A tyrosine on a loop, with a ring to pack against and a hydroxyl for hydrogen bonding, marks the site we are looking at. It belongs to the thiamine biosynthesis protein ThiS from Polyangiaceae, and our binder is a 91-residue helical miniprotein. Every structure and outcome here is computed, and none has been confirmed by experiment.

Here is the target: MVVIELYGVARLRAGHDHVEVEASSLGEAIQALGARCPALSPHVVEGPRLSPSYLVAVNGRHLTADPDTPLAEGDVVVLLSADAGG

And here is the starting binder: NLFEREALRVLKEAERYLERREGEGSEAVAKNLATVRLIIRKIESGKLSDSFINMLLQGFYVMFYDDMIGEDEEAREILRRIREARKLYAQ

Modelled complex:
Amino acid sequence: MVVIELYGVARLRAGHDHVEVEASSLGEAIQALGARCPALSPHVVEGPRLSPSYLVAVNGRHLTADPDTPLAEGDVVVLLSADAGG
Amino acid sequence: NLFEREALRVLKEAERYLERREGEGSEAVAKNLATVRLIIRKIESGKLSDSFINMLLQGFYVMFYDDMIGEDEEAREILRRIREARKLYAQ
Repeated sequence: MVVIELYGVARLRAGHDHVEVEASSLGEAIQALGARCPALSPHVVEGPRLSPSYLVAVNGRHLTADPDTPLAEGDVVVLLSADAGG
Repeated sequence: NLFEREALRVLKEAERYLERREGEGSEAVAKNLATVRLIIRKIESGKLSDSFINMLLQGFYVMFYDDMIGEDEEAREILRRIREARKLYAQ
């Protein structure tokens, strides 16, 4: 299981502080997040992709939006949301 | 670059606040501290556009706000200073 931590608009739209999903890549995790929380599409997620104004911090070690990023059991994915336009 | 310099300054202020609280055992403090350190390292290690720096600063702001706005006046002051730093972003 991978834990996705939600903040701001994503937290409000999803109605949850976090979601646990089975995934071996970021793309799989994002797709599963969208399936569990349909209200996040298309503003936050669309299929395996994050909206351009989002990226994740994985285990506090690296920042990425690449759907091919590998994930392992117990990984913590912090979803960082930014408003590029204002 | 002024915006980059101010963004780093306020992020490091948040880092110091969180470091002082690290021994409390708070999961929110630990997560915010790890995240702000990662963002500081990213800004310091690369030639990032102001747009990307603003994305990182704004992402941290939202996380810190959600976890810390109710904590104390220092947390609220840090939030105010991040907002002021973002005013330097020209887009």

That tyrosine is the target's Y7. Nearby are the charged E5 and R11, and strands that display L55, A57, L63, V78 and L80. The binder meets them with its second and third helices.

We begin with T35V, I53T, G70D and A90F. The binder's T35, on helix 2, only grazes the target's L80, and the other three have no steady contact. The result is a large predicted gain, and all four are carried forward. V35 now packs against L80. Swapping a hydroxyl for a methyl plausibly suits that nonpolar neighbor, though the four substitutions share the credit.

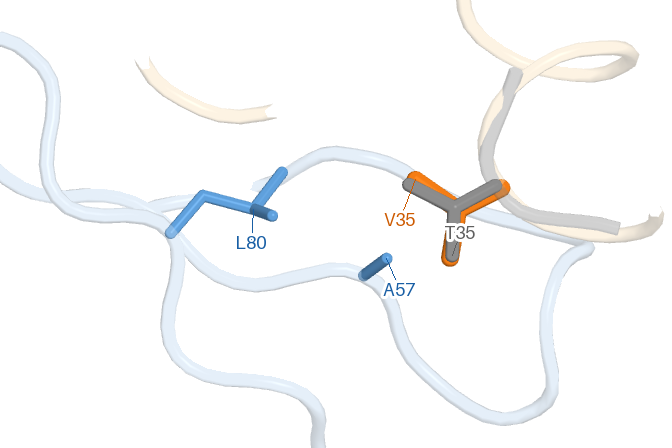
T35V beside the target's A57 and L80, with the old side chain gray, the new one orange and target residues blue. Only one of the repeated predictions is pictured each time, with dashes for its possible hydrogen bonds; a bond that most other predictions lack is treated as absent in the text.

Next come E4V and K31R. The binder's E4, on helix 1, has no steady contact, while K31, on helix 2, forms a salt bridge with the target's E5. Predicted affinity increases, and both stay. R31 keeps the bridge and adds a hydrogen bond to the target's Y7, against which the binder's D67 now packs. Arginine's broad guanidinium group may serve both partners, although E4V could also contribute.

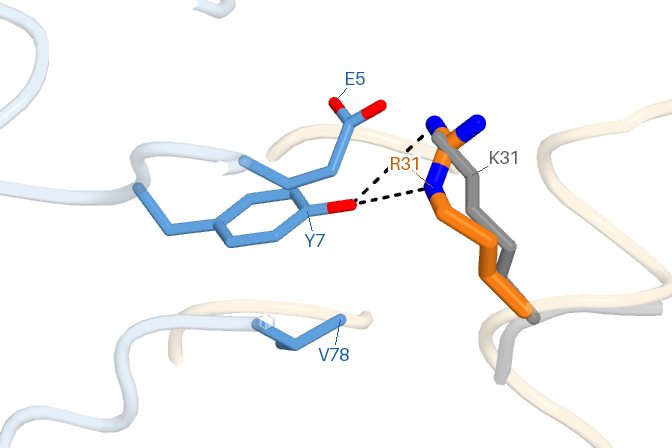
K31R with the target's E5, Y7 and V78.

Now take F52V and M55S on helix 3. The binder's F52 brushes the target's L55, and its M55 lies against the target's S53, Y54, L55 and A82. This mutant ranks far lower than the best design so far. V52 has no steady contact and S55 scarcely reaches A82, so the shorter side chains probably leave this patch uncovered.

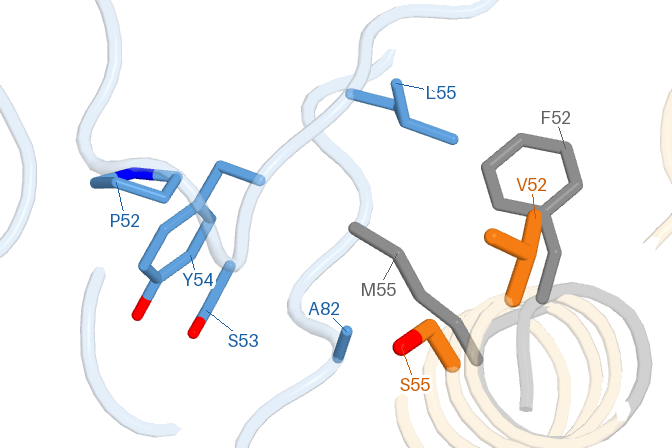
M55S and F52V with the target's P52, S53, Y54, L55 and A82.

R31Q, on its own, replaces the arginine that links the target's E5 and Y7. The predicted loss is large. Glutamine still touches E5 and hydrogen-bonds to Y7, but the salt bridge to E5 goes, as do the binder's D67 contacts with Y7. The positive charge seems to matter, and a bridge gained between the binder's D66 and the target's R11 does not compensate.

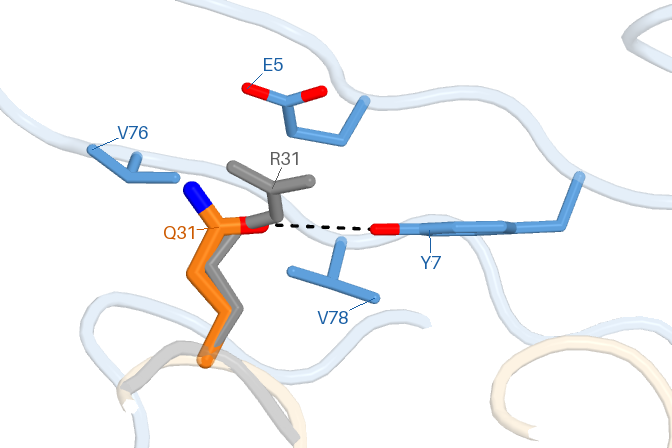
R31Q with the target's E5, Y7, V76 and V78.

L56A trims a helix 3 leucine that rests on the target's L55 and L63. Predicted binding is improved, and this becomes the best design so far. Alanine hardly reaches either leucine, but the binder's V35 and L38 gain packing on the target's A57, and its I39 on L63. Perhaps the larger side chain was holding helix 2 away from the surface.

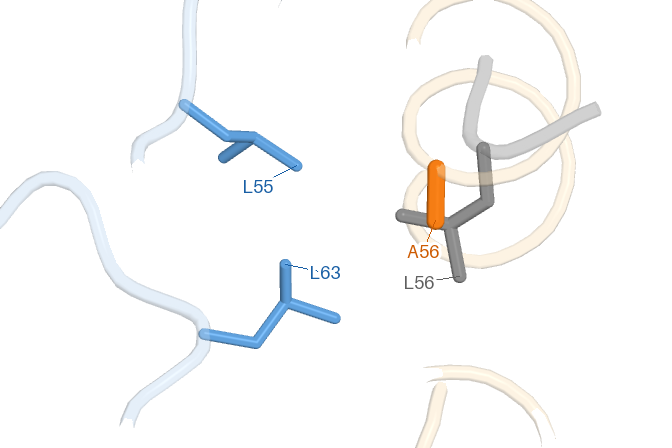
L56A with the target's L55 and L63.

The next mutant pairs K42L with Q58H. The binder's K42, on helix 2, lies on the target's L63, and Q58, on helix 3, on A82. Predicted affinity decreases sharply. L42 still touches L63 and H58 shifts to the target's D83, while the binder's V35 loses A57 and L80 and its L38 loses A57. That suggests a less snug helix 2, with either substitution possibly responsible.

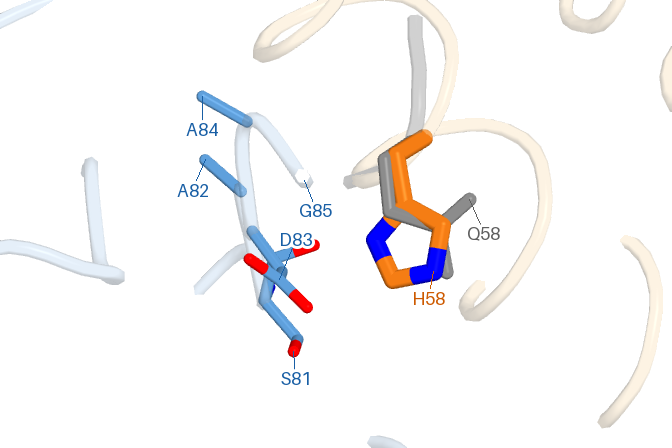
Q58H with the target's S81 through G85.

Then we have L38M, F52H, V62I and D67V. The binder's L38 sits among the target's A57, G60, R61 and L63, F52 covers L55 and L63, and V62 and D67 both touch Y7. Together they give a large predicted loss. M38 and I62 stay in contact, but H52 and V67 do not, and the hydrogen bonds to Y7 from the binder's positions 31 and 67 disappear. Weakening both the leucine patch and the tyrosine's partners is a likely cause.

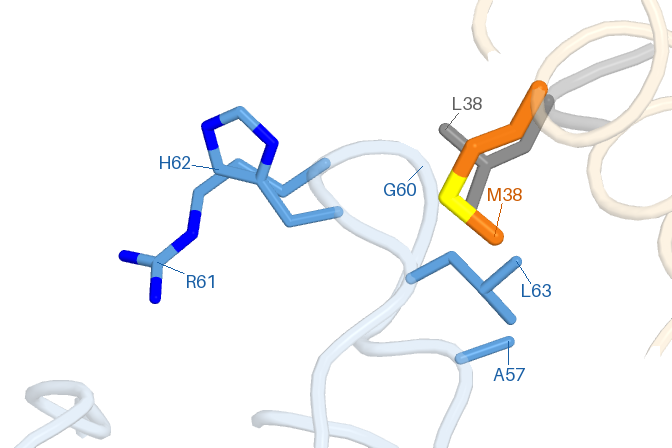
L38M with the target's A57, G60, R61, H62 and L63.

Consider L38F, G59R, Y61F and M63Q. Besides L38, these alter the binder's G59, which skims the target's L80, S81 and A82; Y61, which has no steady contact; and M63, which packs on the target's Y7, V78 and L80. The mutant ranks far lower, with no reliable pose from which to read contacts. Crowding at positions 38 and 59, or a polar amide at 63, could explain it.

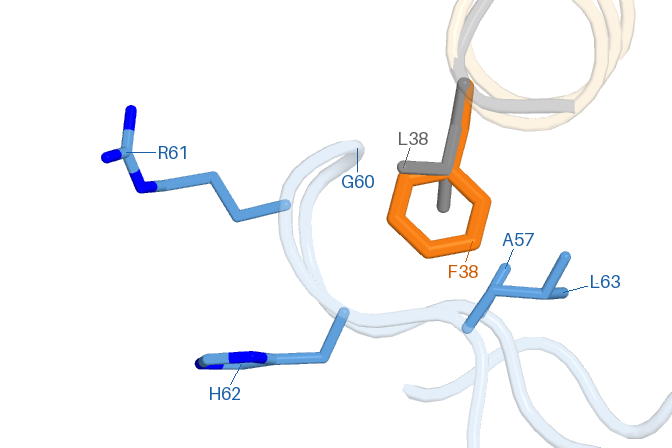
L38F laid onto the earlier design's pose, with the target's A57, G60, R61, H62 and L63.

What about K42L alone, changing just the lysine over the target's L63? Predicted binding is reduced. Leucine keeps that contact, but the binder's V35 and L38 lose A57 and its I39 loses L63, even as its G59 gains a backbone hydrogen bond to the target's S81. A branched side chain may seat helix 2 less well than lysine's flexible one.

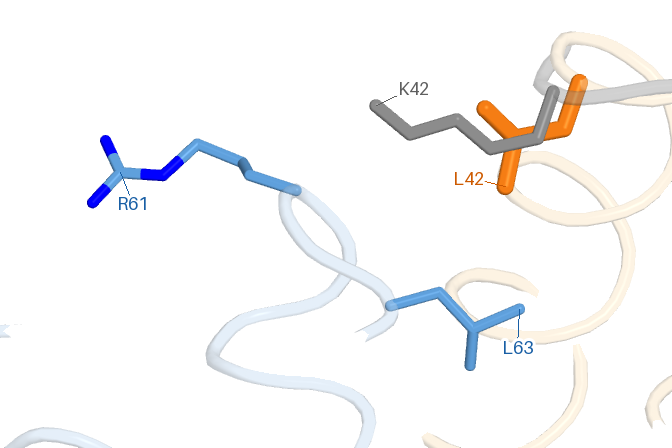
K42L with the target's R61 and L63.

N54W and Q58H both fall on helix 3, where N54 has no steady contact and Q58 touches the target's A82. We get a large predicted loss. W54 reaches the target's A84, and H58 keeps A82 while hydrogen-bonding to the D83 backbone. The binder's D66 loses its bridge to R11, but the contacts do not clearly explain so big a drop.

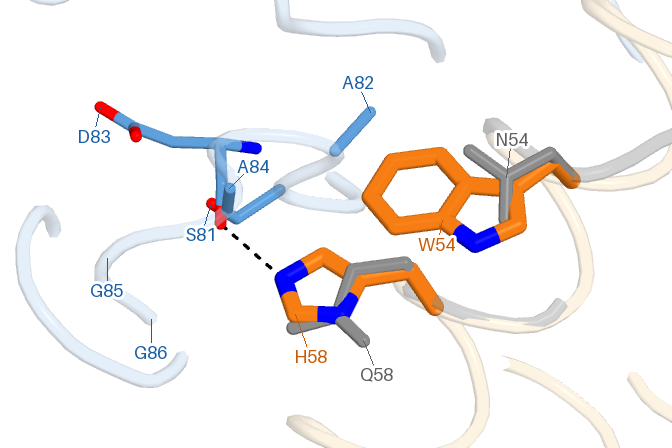
Q58H and N54W with the target's S81 through G86.

Next are I39K, A56V, Q58T and D67S. The binder's I39 packs on the target's L63, A56 grazes L55 and L63, Q58 meets A82, and D67 hydrogen-bonds to Y7. Predicted affinity falls steeply, and the complex cannot be placed with confidence. A charge beside L63 and renewed bulk at position 56 are plausible culprits, but neither is isolated.

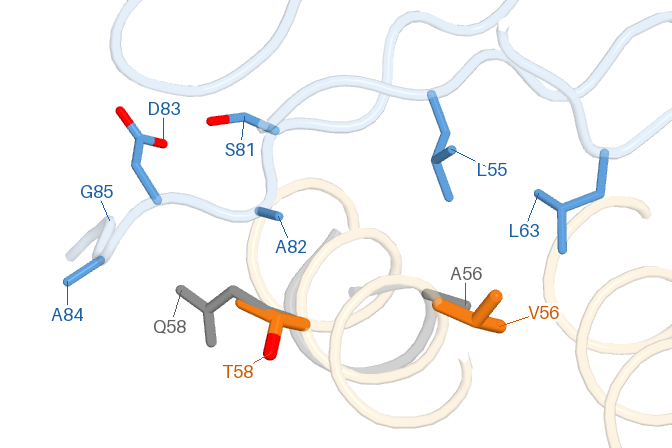
Q58T and A56V laid onto the earlier design's pose, with the target's L55, L63 and S81 through G85.

Now come R31H, R41S, K42E and F52Y. The binder's R31 holds the target's E5 and Y7, R41 hydrogen-bonds to the G60 backbone, and K42 and F52 touch L63, with F52 also on L55. Predicted binding is greatly reduced. H31 only brushes its partners, S41 loses contact, E42 stays on L63, and Y52 keeps just L55. Losing both arginines' polar contacts probably hurts, in line with R31Q.

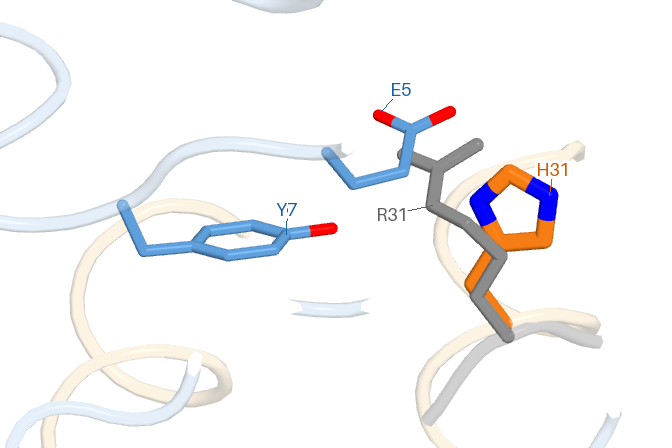
R31H with the target's E5 and Y7.

I69A shortens a binder loop residue with no steady target contact. Predicted binding is essentially unchanged, and the substitution is not kept. Alanine makes no steady contact either. The bridge from the binder's D66 to the target's R11 drops out, which suggests that it contributes little.

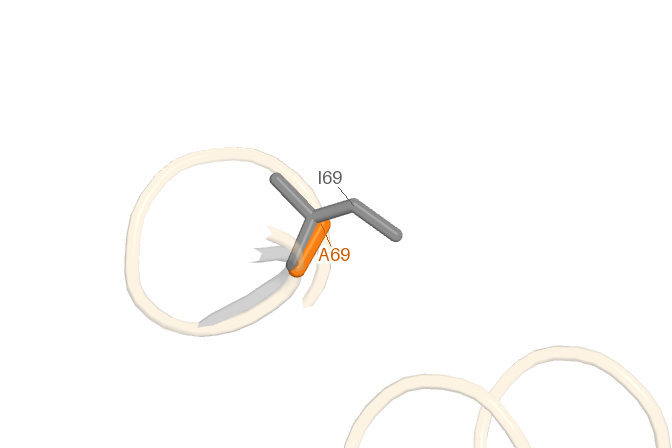
I69A, with no target residue close enough to be drawn.

E13L with Q58H combines a helix 1 position lacking steady contact and the glutamine on the target's A82. This mutant ranks lower. L13 stays off the target, while H58 touches both A82 and D83. Every mutant carrying H58 has lost ground, so histidine may fit this loop poorly, though it never appears alone.

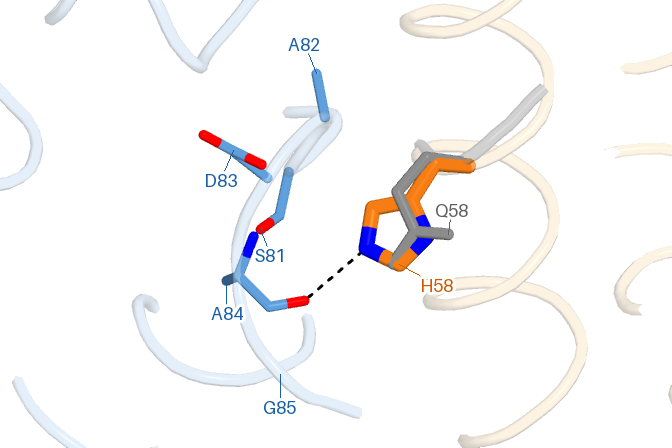
Q58H with the target's S81 through G85.

Now take K42Y, M55R, D66Q and D67R. The binder's K42 touches the target's L63, and its M55 the target's S53, L55 and A82. Both aspartates contact Y7, with D66 also bonding to the G8 backbone and R11. Predicted affinity decreases. Y42 and R55 find backbone hydrogen bonds to the target's L63 and P52, respectively, and Q66 keeps the one to G8. But the R11 bridge goes, along with the hydrogen bonds to Y7 from positions 31 and 67. The new bonds apparently do not repay those losses.

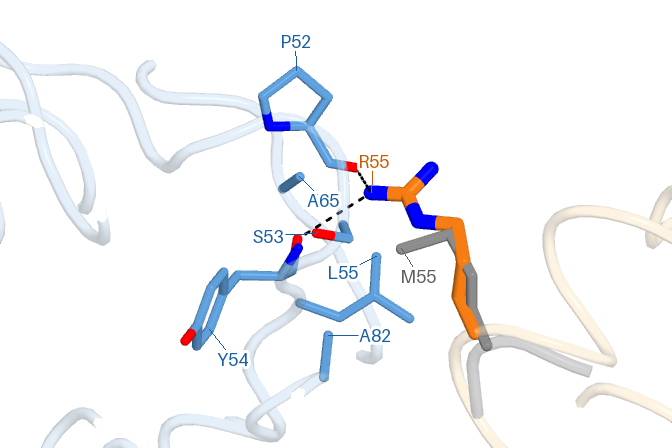
M55R with the target's P52, S53, Y54, L55, A65 and A82.

M63W and Y65N change the binder's methionine on the target's Y7, V78 and L80, and a tyrosine with no steady contact. The predicted loss is large, and no dependable pose emerges. Tryptophan may be too bulky for the methionine's space, although Y65N could also disturb the binder's own fold.

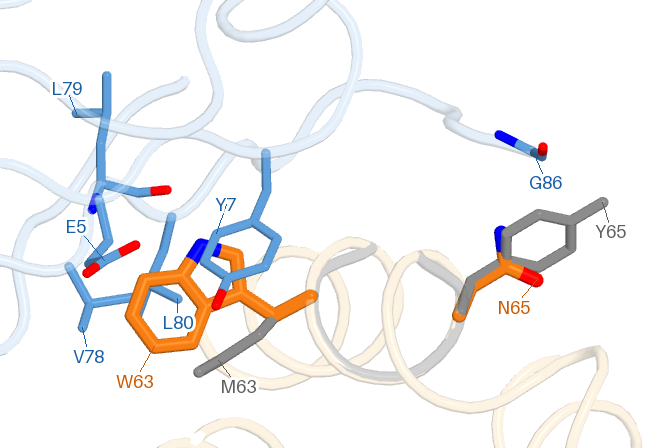
M63W and Y65N laid onto the earlier design's pose, with the target's E5, Y7, V78, L79, L80 and G86.

The best design overall is therefore the L56A mutant, which also carries E4V, K31R, T35V, I53T, G70D and A90F. It ranks far higher than the start, and its interface is confidently predicted.

Here is its sequence: NLFVREALRVLKEAERYLERREGEGSEAVARNLAVVRLIIRKIESGKLSDSFTNMALQGFYVMFYDDMIDEDEEAREILRRIREARKLYFQ

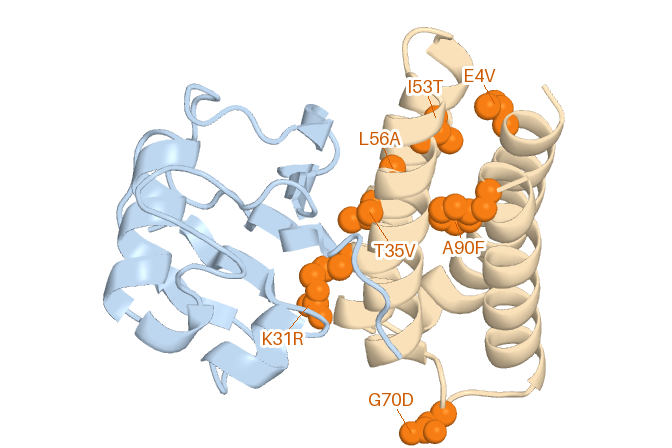
The final complex, target pale blue and binder pale orange, with side chains that differ from the start as orange spheres.

So what does this target want? Around its Y7, the predictions favor a long, positive side chain at binder position 31, where arginine also reaches E5, with V62 and the aspartates at 66 and 67 surrounding the ring. Over the target's strands they favor nonpolar packing from the binder's V35, L38, I39, F52, M55 and M63, and a small alanine at 56. At the rim they favor keeping the binder's R41, K42 and Q58.

The clearest things to avoid, by these predictions, are neutral glutamine at binder position 31 and leucine at 42. Combined substitutions also caution against shrinking 52 and 55, adding bulk at 38, 59 or 63, and placing histidine at 58.